# Side-chain changes in a minibinder for an IS3 family transposase

The starting design is a helical minibinder of 78 residues. Its target is an IS3 family transposase from Streptomyces, possibly a single domain of it.

Target sequence: MSELYRLIHAEKANHPITLLCRVLHVARSSYYAWREGETARRKRQAADDALAHEITVLHIASRRTYGVPRIHAELRRLGR

Starting design: SMAPYQVLAKNAVRGVNHGASVDEALYILSDYVIRHRGDPAEAREIADFMVSEISRHSRSRKEKREAPIALERALAAP

The two are predicted to dock like this:
Amino acid sequence: MSELYRLIHAEKANHPITLLCRVLHVARSSYYAWREGETARRKRQAADDALAHEITVLHIASRRTYGVPRIHAELRRLGR
Amino acid sequence: SMAPYQVLAKNAVRGVNHGASVDEALYILSDYVIRHRGDPAEAREIADFMVSEISRHSRSRKEKREAPIALERALAAP
Repeated sequence: MSELYRLIHAEKANHPITLLCRVLHVARSSYYAWREGETARRKRQAADDALAHEITVLHIASRRTYGVPRIHAELRRLGR
Repeated sequence: SMAPYQVLAKNAVRGVNHGASVDEALYILSDYVIRHRGDPAEAREIADFMVSEISRHSRSRKEKREAPIALERALAAP
């Protein structure tokens, strides 16, 4: 399934998305939903990676409170 | 492995059976395979699979006649 969307995404600069979807018999809405999910996942992953070296997942999980000393220990564990 | 390309080829056959151009389907898939594998022999196997599936499942005599011709064009392209 994701192979279809990966092809469409890789080839969208070379061919209209409507053509790619027609050739692969895939609804355009399905491609856009997959693409939106990929973008959201990439944004979360980039943010998580940046935080993993300093204030890892706690920023995301604790919108109310934040534990800095614990993050330092966790970063060392993940980076080693 | 052929499995990811089989999914692409099977969906392309469905697209052709619903009115998509055989020429466009073959060019898009073979170009994609060549770019991501770098193996023209594997791209040829995918194209041959698509032509075989179109010939077997097509409801159109035009598509059955045109698929082998479209394959020859796709394989001759640089």

All structures and binding effects here come from computation, not experiment.

The binder rests its first two helices on the target. Helix 1 runs past the target's Glu3, Leu4, Leu7, Leu24 and His25. Helix 2 covers the target's His15, Leu19, Leu20 and Val23 and reaches its Glu11. Each mutant is built from, and compared with, the best design so far, called the reference. Residues belong to the binder unless marked as the target's.

## Gly15Glu + Arg35Lys

Problem: Gly15 in helix 1 grazes target Arg22, Val23 and His25, while Arg35 in helix 2 forms a salt bridge with target Glu11. How does this pair of changes fare?

Solution: The mutant ranks far worse and has no reliable pose. Glutamate may crowd a spot that glycine leaves open, and lysine may bridge less well, but the effects cannot be separated.

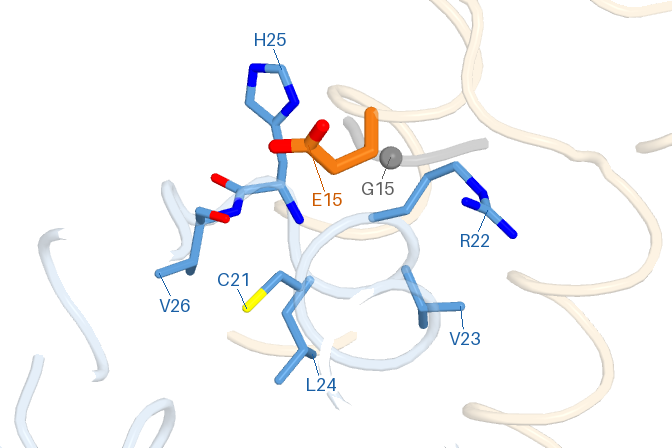
Gly15Glu overlaid on the reference pose near target Arg22, Val23 and His25, with the old residue gray, the new orange and the target blue. The close-ups each come from a single predicted structure, whose polar contacts are dashed; the discussion ignores those that don't recur across predictions.

## Ile28Gln + Arg35Asn

Problem: Ile28 in helix 2 lies against target His15, Leu19, Leu20 and Val23, and Arg35 pairs with target Glu11. What do two amides do here?

Solution: They rank far worse, leaving the binder's placement uncertain. Glutamine probably suits the greasy patch poorly, and asparagine cannot form a salt bridge.

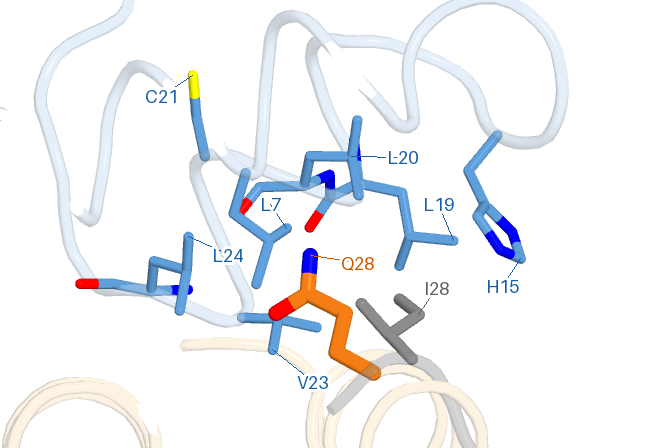
Ile28Gln overlaid on the reference pose near target Leu19, Leu20 and Val23.

## Ile34Leu

Problem: Ile34 in helix 2 makes no lasting contact with the target. Does its isomer alter the ranking?

Solution: The ranking is about the same, and the reference stays. Leucine also misses the target, which likely explains the indifference.

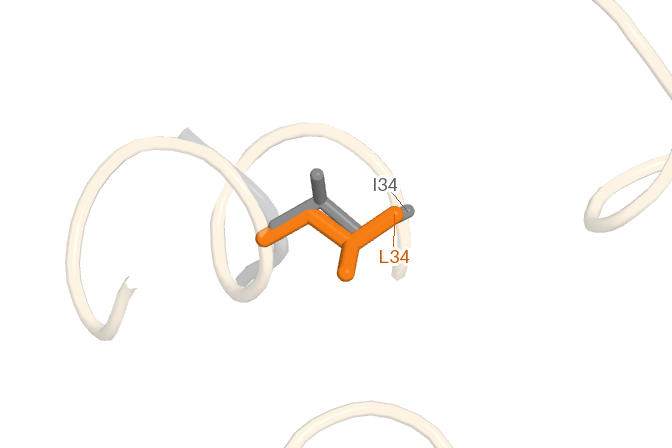
Ile34Leu, with no target residue near enough to draw.

## Ile28Asp

Problem: Ile28 nestles among target His15, Leu19, Leu20 and Val23. What follows from aspartate?

Solution: This change alone ranks far worse, and no clear pose emerges. Covering a charge with nonpolar groups probably costs too much lost hydration.

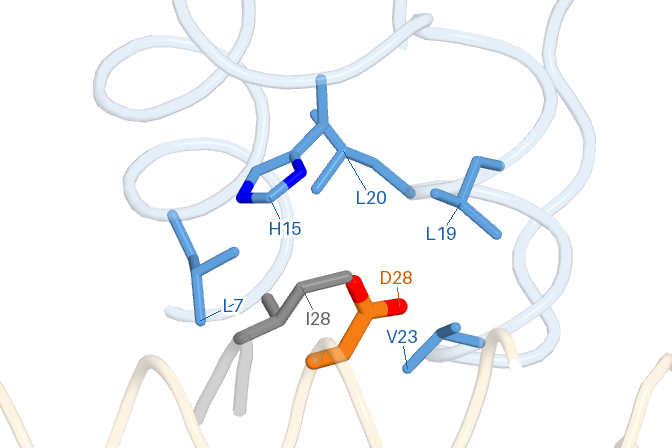
Ile28Asp overlaid on the reference pose near target His15, Leu19 and Val23.

## Pro4Val + Leu8Ile

Problem: In helix 1, Pro4 touches target Glu3, and Leu8 touches target Glu3, Leu4 and Leu7. How do valine and isoleucine compare?

Solution: They rank about level and are not adopted. Val4 still meets target Glu3, while Ile8 keeps only target Leu7. Val7 loses target Leu4 and Asn11 loses target Leu24, but Ala25 gains target Val23. This edge seems to tolerate some nonpolar repacking.

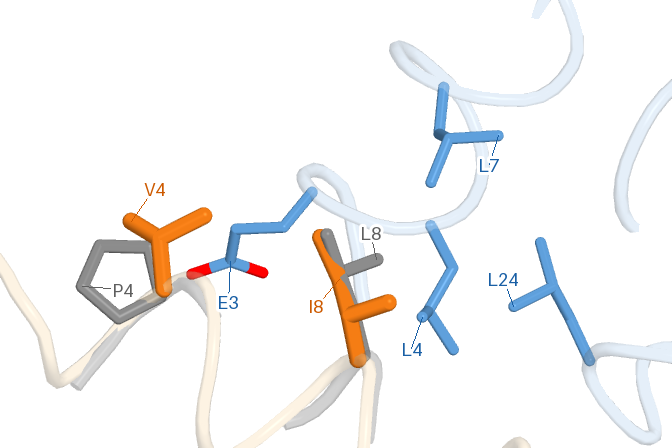
Pro4Val + Leu8Ile beside target Glu3, Leu4 and Leu7.

## Leu8Asn + Arg14Asn

Problem: Leu8 sits against target Glu3, Leu4 and Leu7, and Arg14, further along helix 1, against target His25. What happens with asparagine at both?

Solution: The mutant ranks worse, without a dependable pose. Losing nonpolar surface at position 8 or reach at position 14 could be responsible.

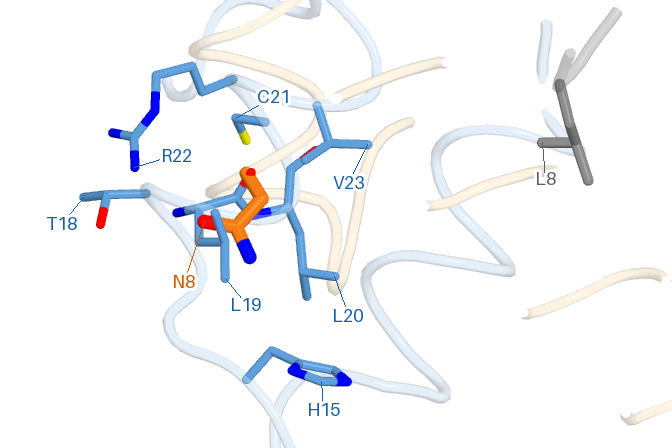
Leu8Asn overlaid on the reference pose, with target residues including Leu19, Leu20 and Val23.

## Ala20Asp + Arg35Glu

Problem: Ala20, in the loop between the first two helices, touches target Arg22 and Val23. Arg35 bridges to target Glu11. What is the effect of making both acidic?

Solution: The result ranks far worse, with no settled pose. Glu35 would likely repel target Glu11, although Asp20 beside a target valine may contribute.

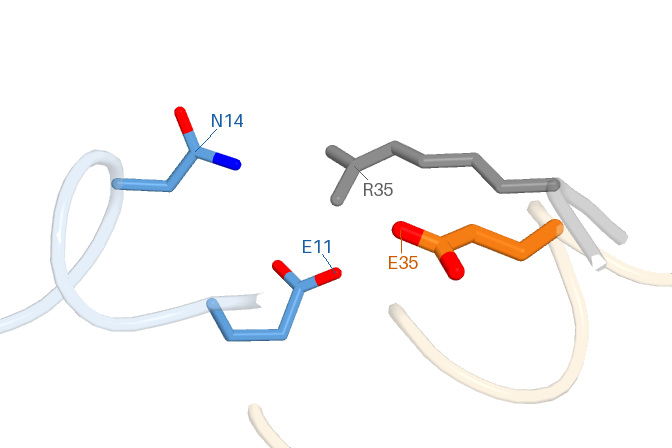
Arg35Glu overlaid on the reference pose near target Glu11 and Asn14.

## Gly15Asp

Problem: Gly15 just brushes target Arg22, Val23 and His25. How does aspartate fare here?

Solution: It ranks far worse, and the pose becomes unreliable. As with glutamate earlier, the helix may pass too close to the target to fit the side chain. Only acids have been tried, so charge could matter as much as size.

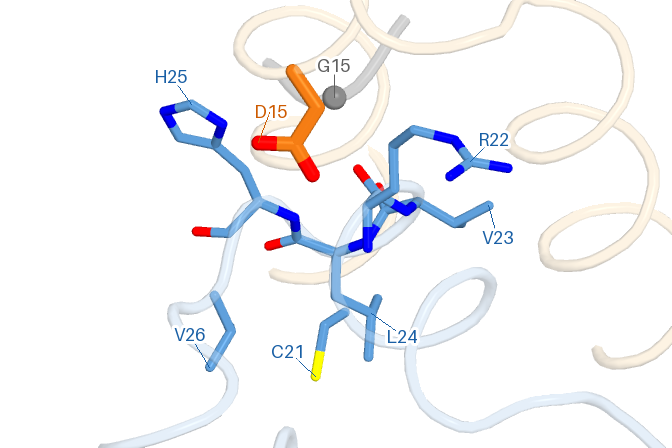
Gly15Asp overlaid on the reference pose near target Arg22, Val23 and His25.

## Pro4Lys + Ala12Glu

Problem: Pro4 contacts target Glu3, and Ala12 in helix 1 hardly reaches target Val23. What do two long, charged side chains do?

Solution: The mutant ranks better and becomes the reference. Lys4 has no lasting target contact, but Glu12 lies against target Val23, perhaps through its nonpolar stem. Arg14 gains a hydrogen bond to the backbone of target Leu24, and Asp31 gains one to target His15. Val7 shifts from target Leu4 to Glu3, and Leu8 loses both. The new bonds may explain the gain, which neither change can claim alone.

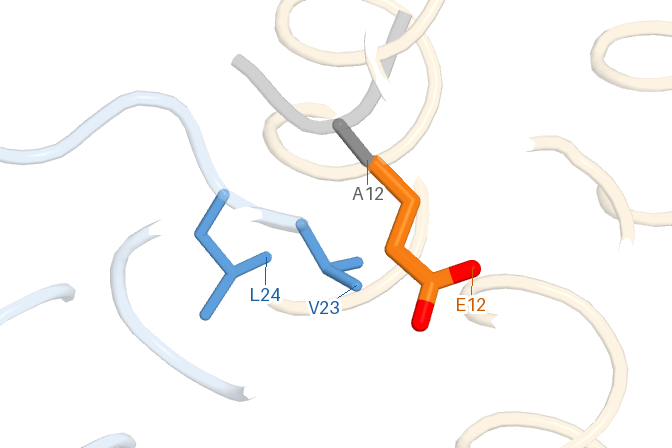
Ala12Glu beside target Val23 and Leu24.

## Lys4Pro + Tyr5His

Problem: Neither Lys4 nor Tyr5, early in helix 1, holds a steady contact with the target. How do proline and histidine compare?

Solution: They rank far worse, with no trustworthy pose. The contacts do not explain this. Since the starting design docks with Pro4, suspicion falls on His5, perhaps through an effect on the binder's own fold.

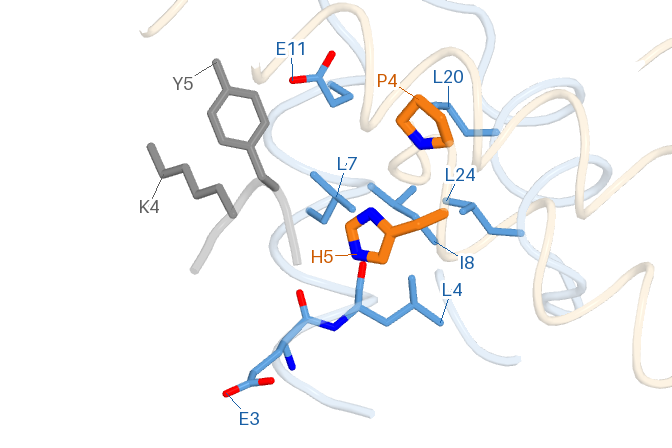
Lys4Pro + Tyr5His overlaid on the reference pose near target Glu3, Leu4 and Leu7.

## His18Asn + Ile28His

Problem: His18 in helix 1 rests on target His25, and Ile28 on target His15, Leu19 and Val23. What comes of changing both?

Solution: The mutant ranks far worse and finds no definite placement. A polar ring may fit poorly where isoleucine sat, though losing His18 could also count.

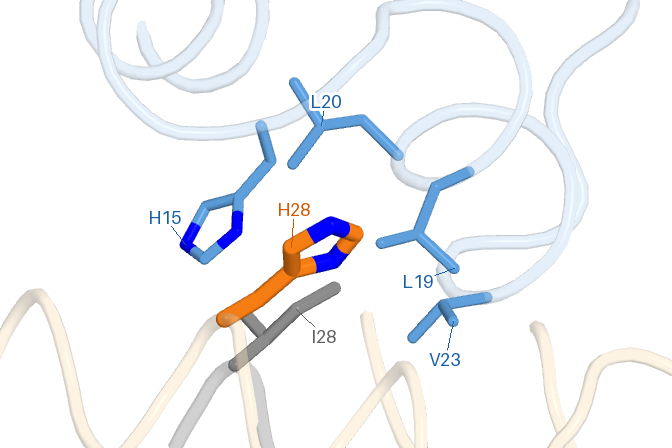
Ile28His overlaid on the reference pose near target His15, Leu19 and Val23.

## Tyr27Ile + Ile28Leu

Problem: Tyr27 in helix 2 leans on target His15, beside Ile28 on target His15, Leu19 and Val23. Where does this aliphatic pair rank?

Solution: It ranks far worse, and the pose is doubtful. Hydrophobicity alone seems insufficient: the site may need the ring at 27, isoleucine's shape at 28, or both.

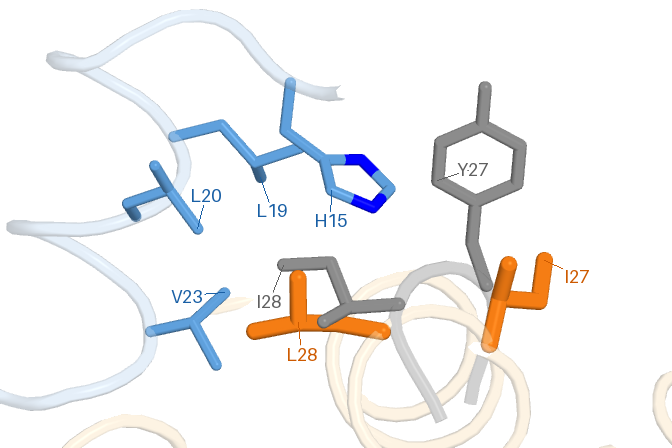
Tyr27Ile + Ile28Leu with target His15, Leu19, Leu20 and Val23.

## Leu8Glu + Arg14Lys

Problem: Leu8 touches target Leu7, and Arg14 hydrogen-bonds to the backbone of target Leu24 and His25. What do glutamate and lysine bring?

Solution: Together they rank far worse, with no convincing pose. Glutamate puts a charge beside a target leucine, and lysine lacks arginine's broad array of hydrogen-bond donors. Either could be the cause.

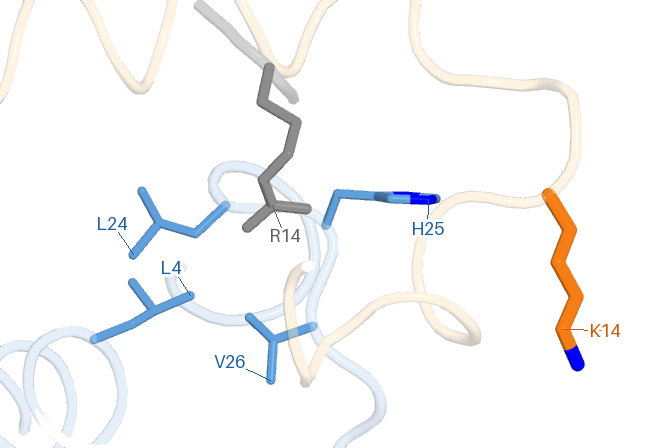
Arg14Lys overlaid on the reference pose near target Leu24 and His25.

## Tyr27Phe + Glu63Met

Problem: Tyr27 contacts target His15, while Glu63 in helix 4 has no lasting target contact. What is the outcome of these changes?

Solution: The mutant ranks better, and both changes carry forward. Phe27 stays on target His15, and Met63 remains off the interface. Val7 regains target Leu4, Arg14 settles against target His25, and Tyr32 meets target Leu7. The ring at 27 appears sufficient without its hydroxyl, though Met63 may help indirectly.

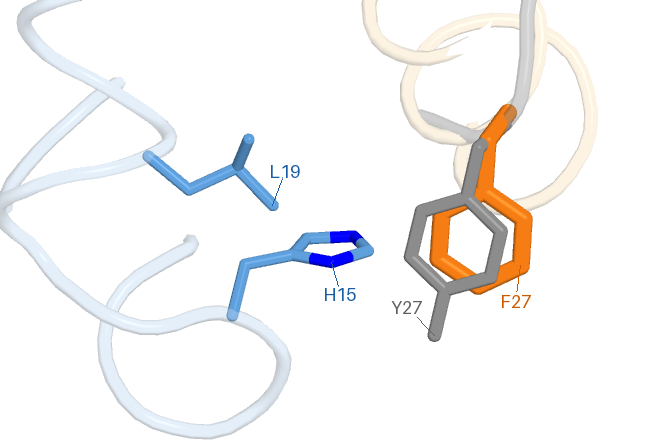
Tyr27Phe beside target His15 and Leu19.

## Ala25Val + Tyr32Met

Problem: In helix 2, Ala25 skims target Val23, and Tyr32 lies across target Leu7 and Glu11. How do valine and methionine perform?

Solution: They rank far worse. Val25 makes fuller contact with target Val23, but Met32 has no steady target partner, and Ile28 loses target Leu20. The missing aromatic ring is a likely cause, though valine could also be wedging the surfaces apart.

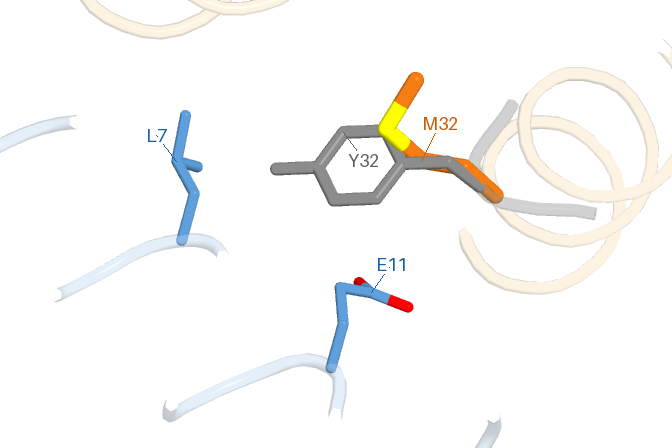
Tyr32Met with target Leu7 and Glu11.

## Asn11Asp

Problem: Asn11 in helix 1 sits against target Leu4 and Leu24. Does exchanging its amide for an acid matter?

Solution: The mutant ranks far worse and lacks a reliable pose. The shapes are nearly identical, so a charge against the target's leucines, or the loss of a hydrogen-bond donor, is the probable reason.

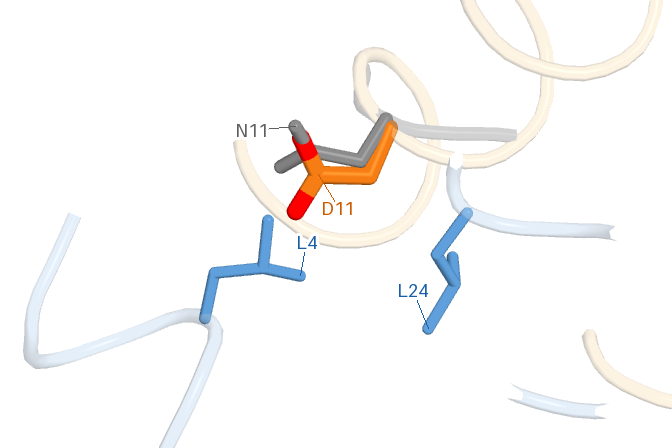
Asn11Asp overlaid on the reference pose near target Leu4 and Leu24.

## Lys4Pro

Problem: Lys4 has no steady partner on the target. What does proline do by itself?

Solution: It ranks better and is kept. Pro4 only grazes target Leu7, while Arg14 loses target His25 and Ile28 loses target Leu20, so the contacts do not explain the gain. Proline may steady the start of helix 1. The result also points to Tyr5His as the earlier liability and Ala12Glu as the earlier benefit, although the backgrounds differ.

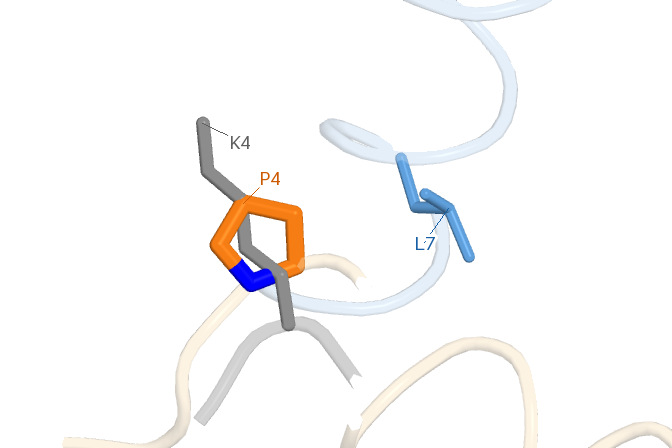
Lys4Pro beside target Leu7.

## What the target wants

The Lys4Pro mutant is the best design overall. It carries Ala12Glu + Tyr27Phe + Glu63Met relative to the start and ranks far better, with a confidently predicted interface.

Final design: SMAPYQVLAKNEVRGVNHGASVDEALFILSDYVIRHRGDPAEAREIADFMVSEISRHSRSRKMKREAPIALERALAAP

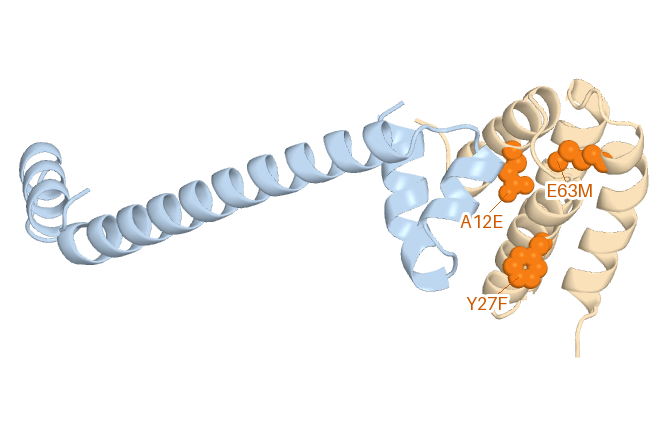
The final complex, with the target pale blue, the binder pale orange and side chains that differ from the start as orange spheres.

On helix 2, the predictions favor Ile28 against target His15, Leu19 and Val23, and aromatic rings at 27 and 32, facing target His15 and Glu11 respectively. Polar contacts border this patch: Glu24 bridges to target Arg22, Asp31 hydrogen-bonds to target His15, and Arg35 bridges to target Glu11. Arg35 is never changed alone, so its importance is inferred.

On helix 1, they favor nonpolar side chains at 7 and 8 over target Leu7, neutral Asn11 against target Leu4, and Glu12 along target Val23. Arg14 bonds to the backbone of target Leu24, and His18 rests on target His25. Pro4, Tyr5 and Gly15 appear worth keeping despite little direct contact.

The clearest things to avoid are acids at 11, 15 and 28, where aspartate alone ranks far worse. Paired changes also caution against polar residues at 8, shorter replacements for Arg14 or Arg35, and loss of the rings at 27 and 32.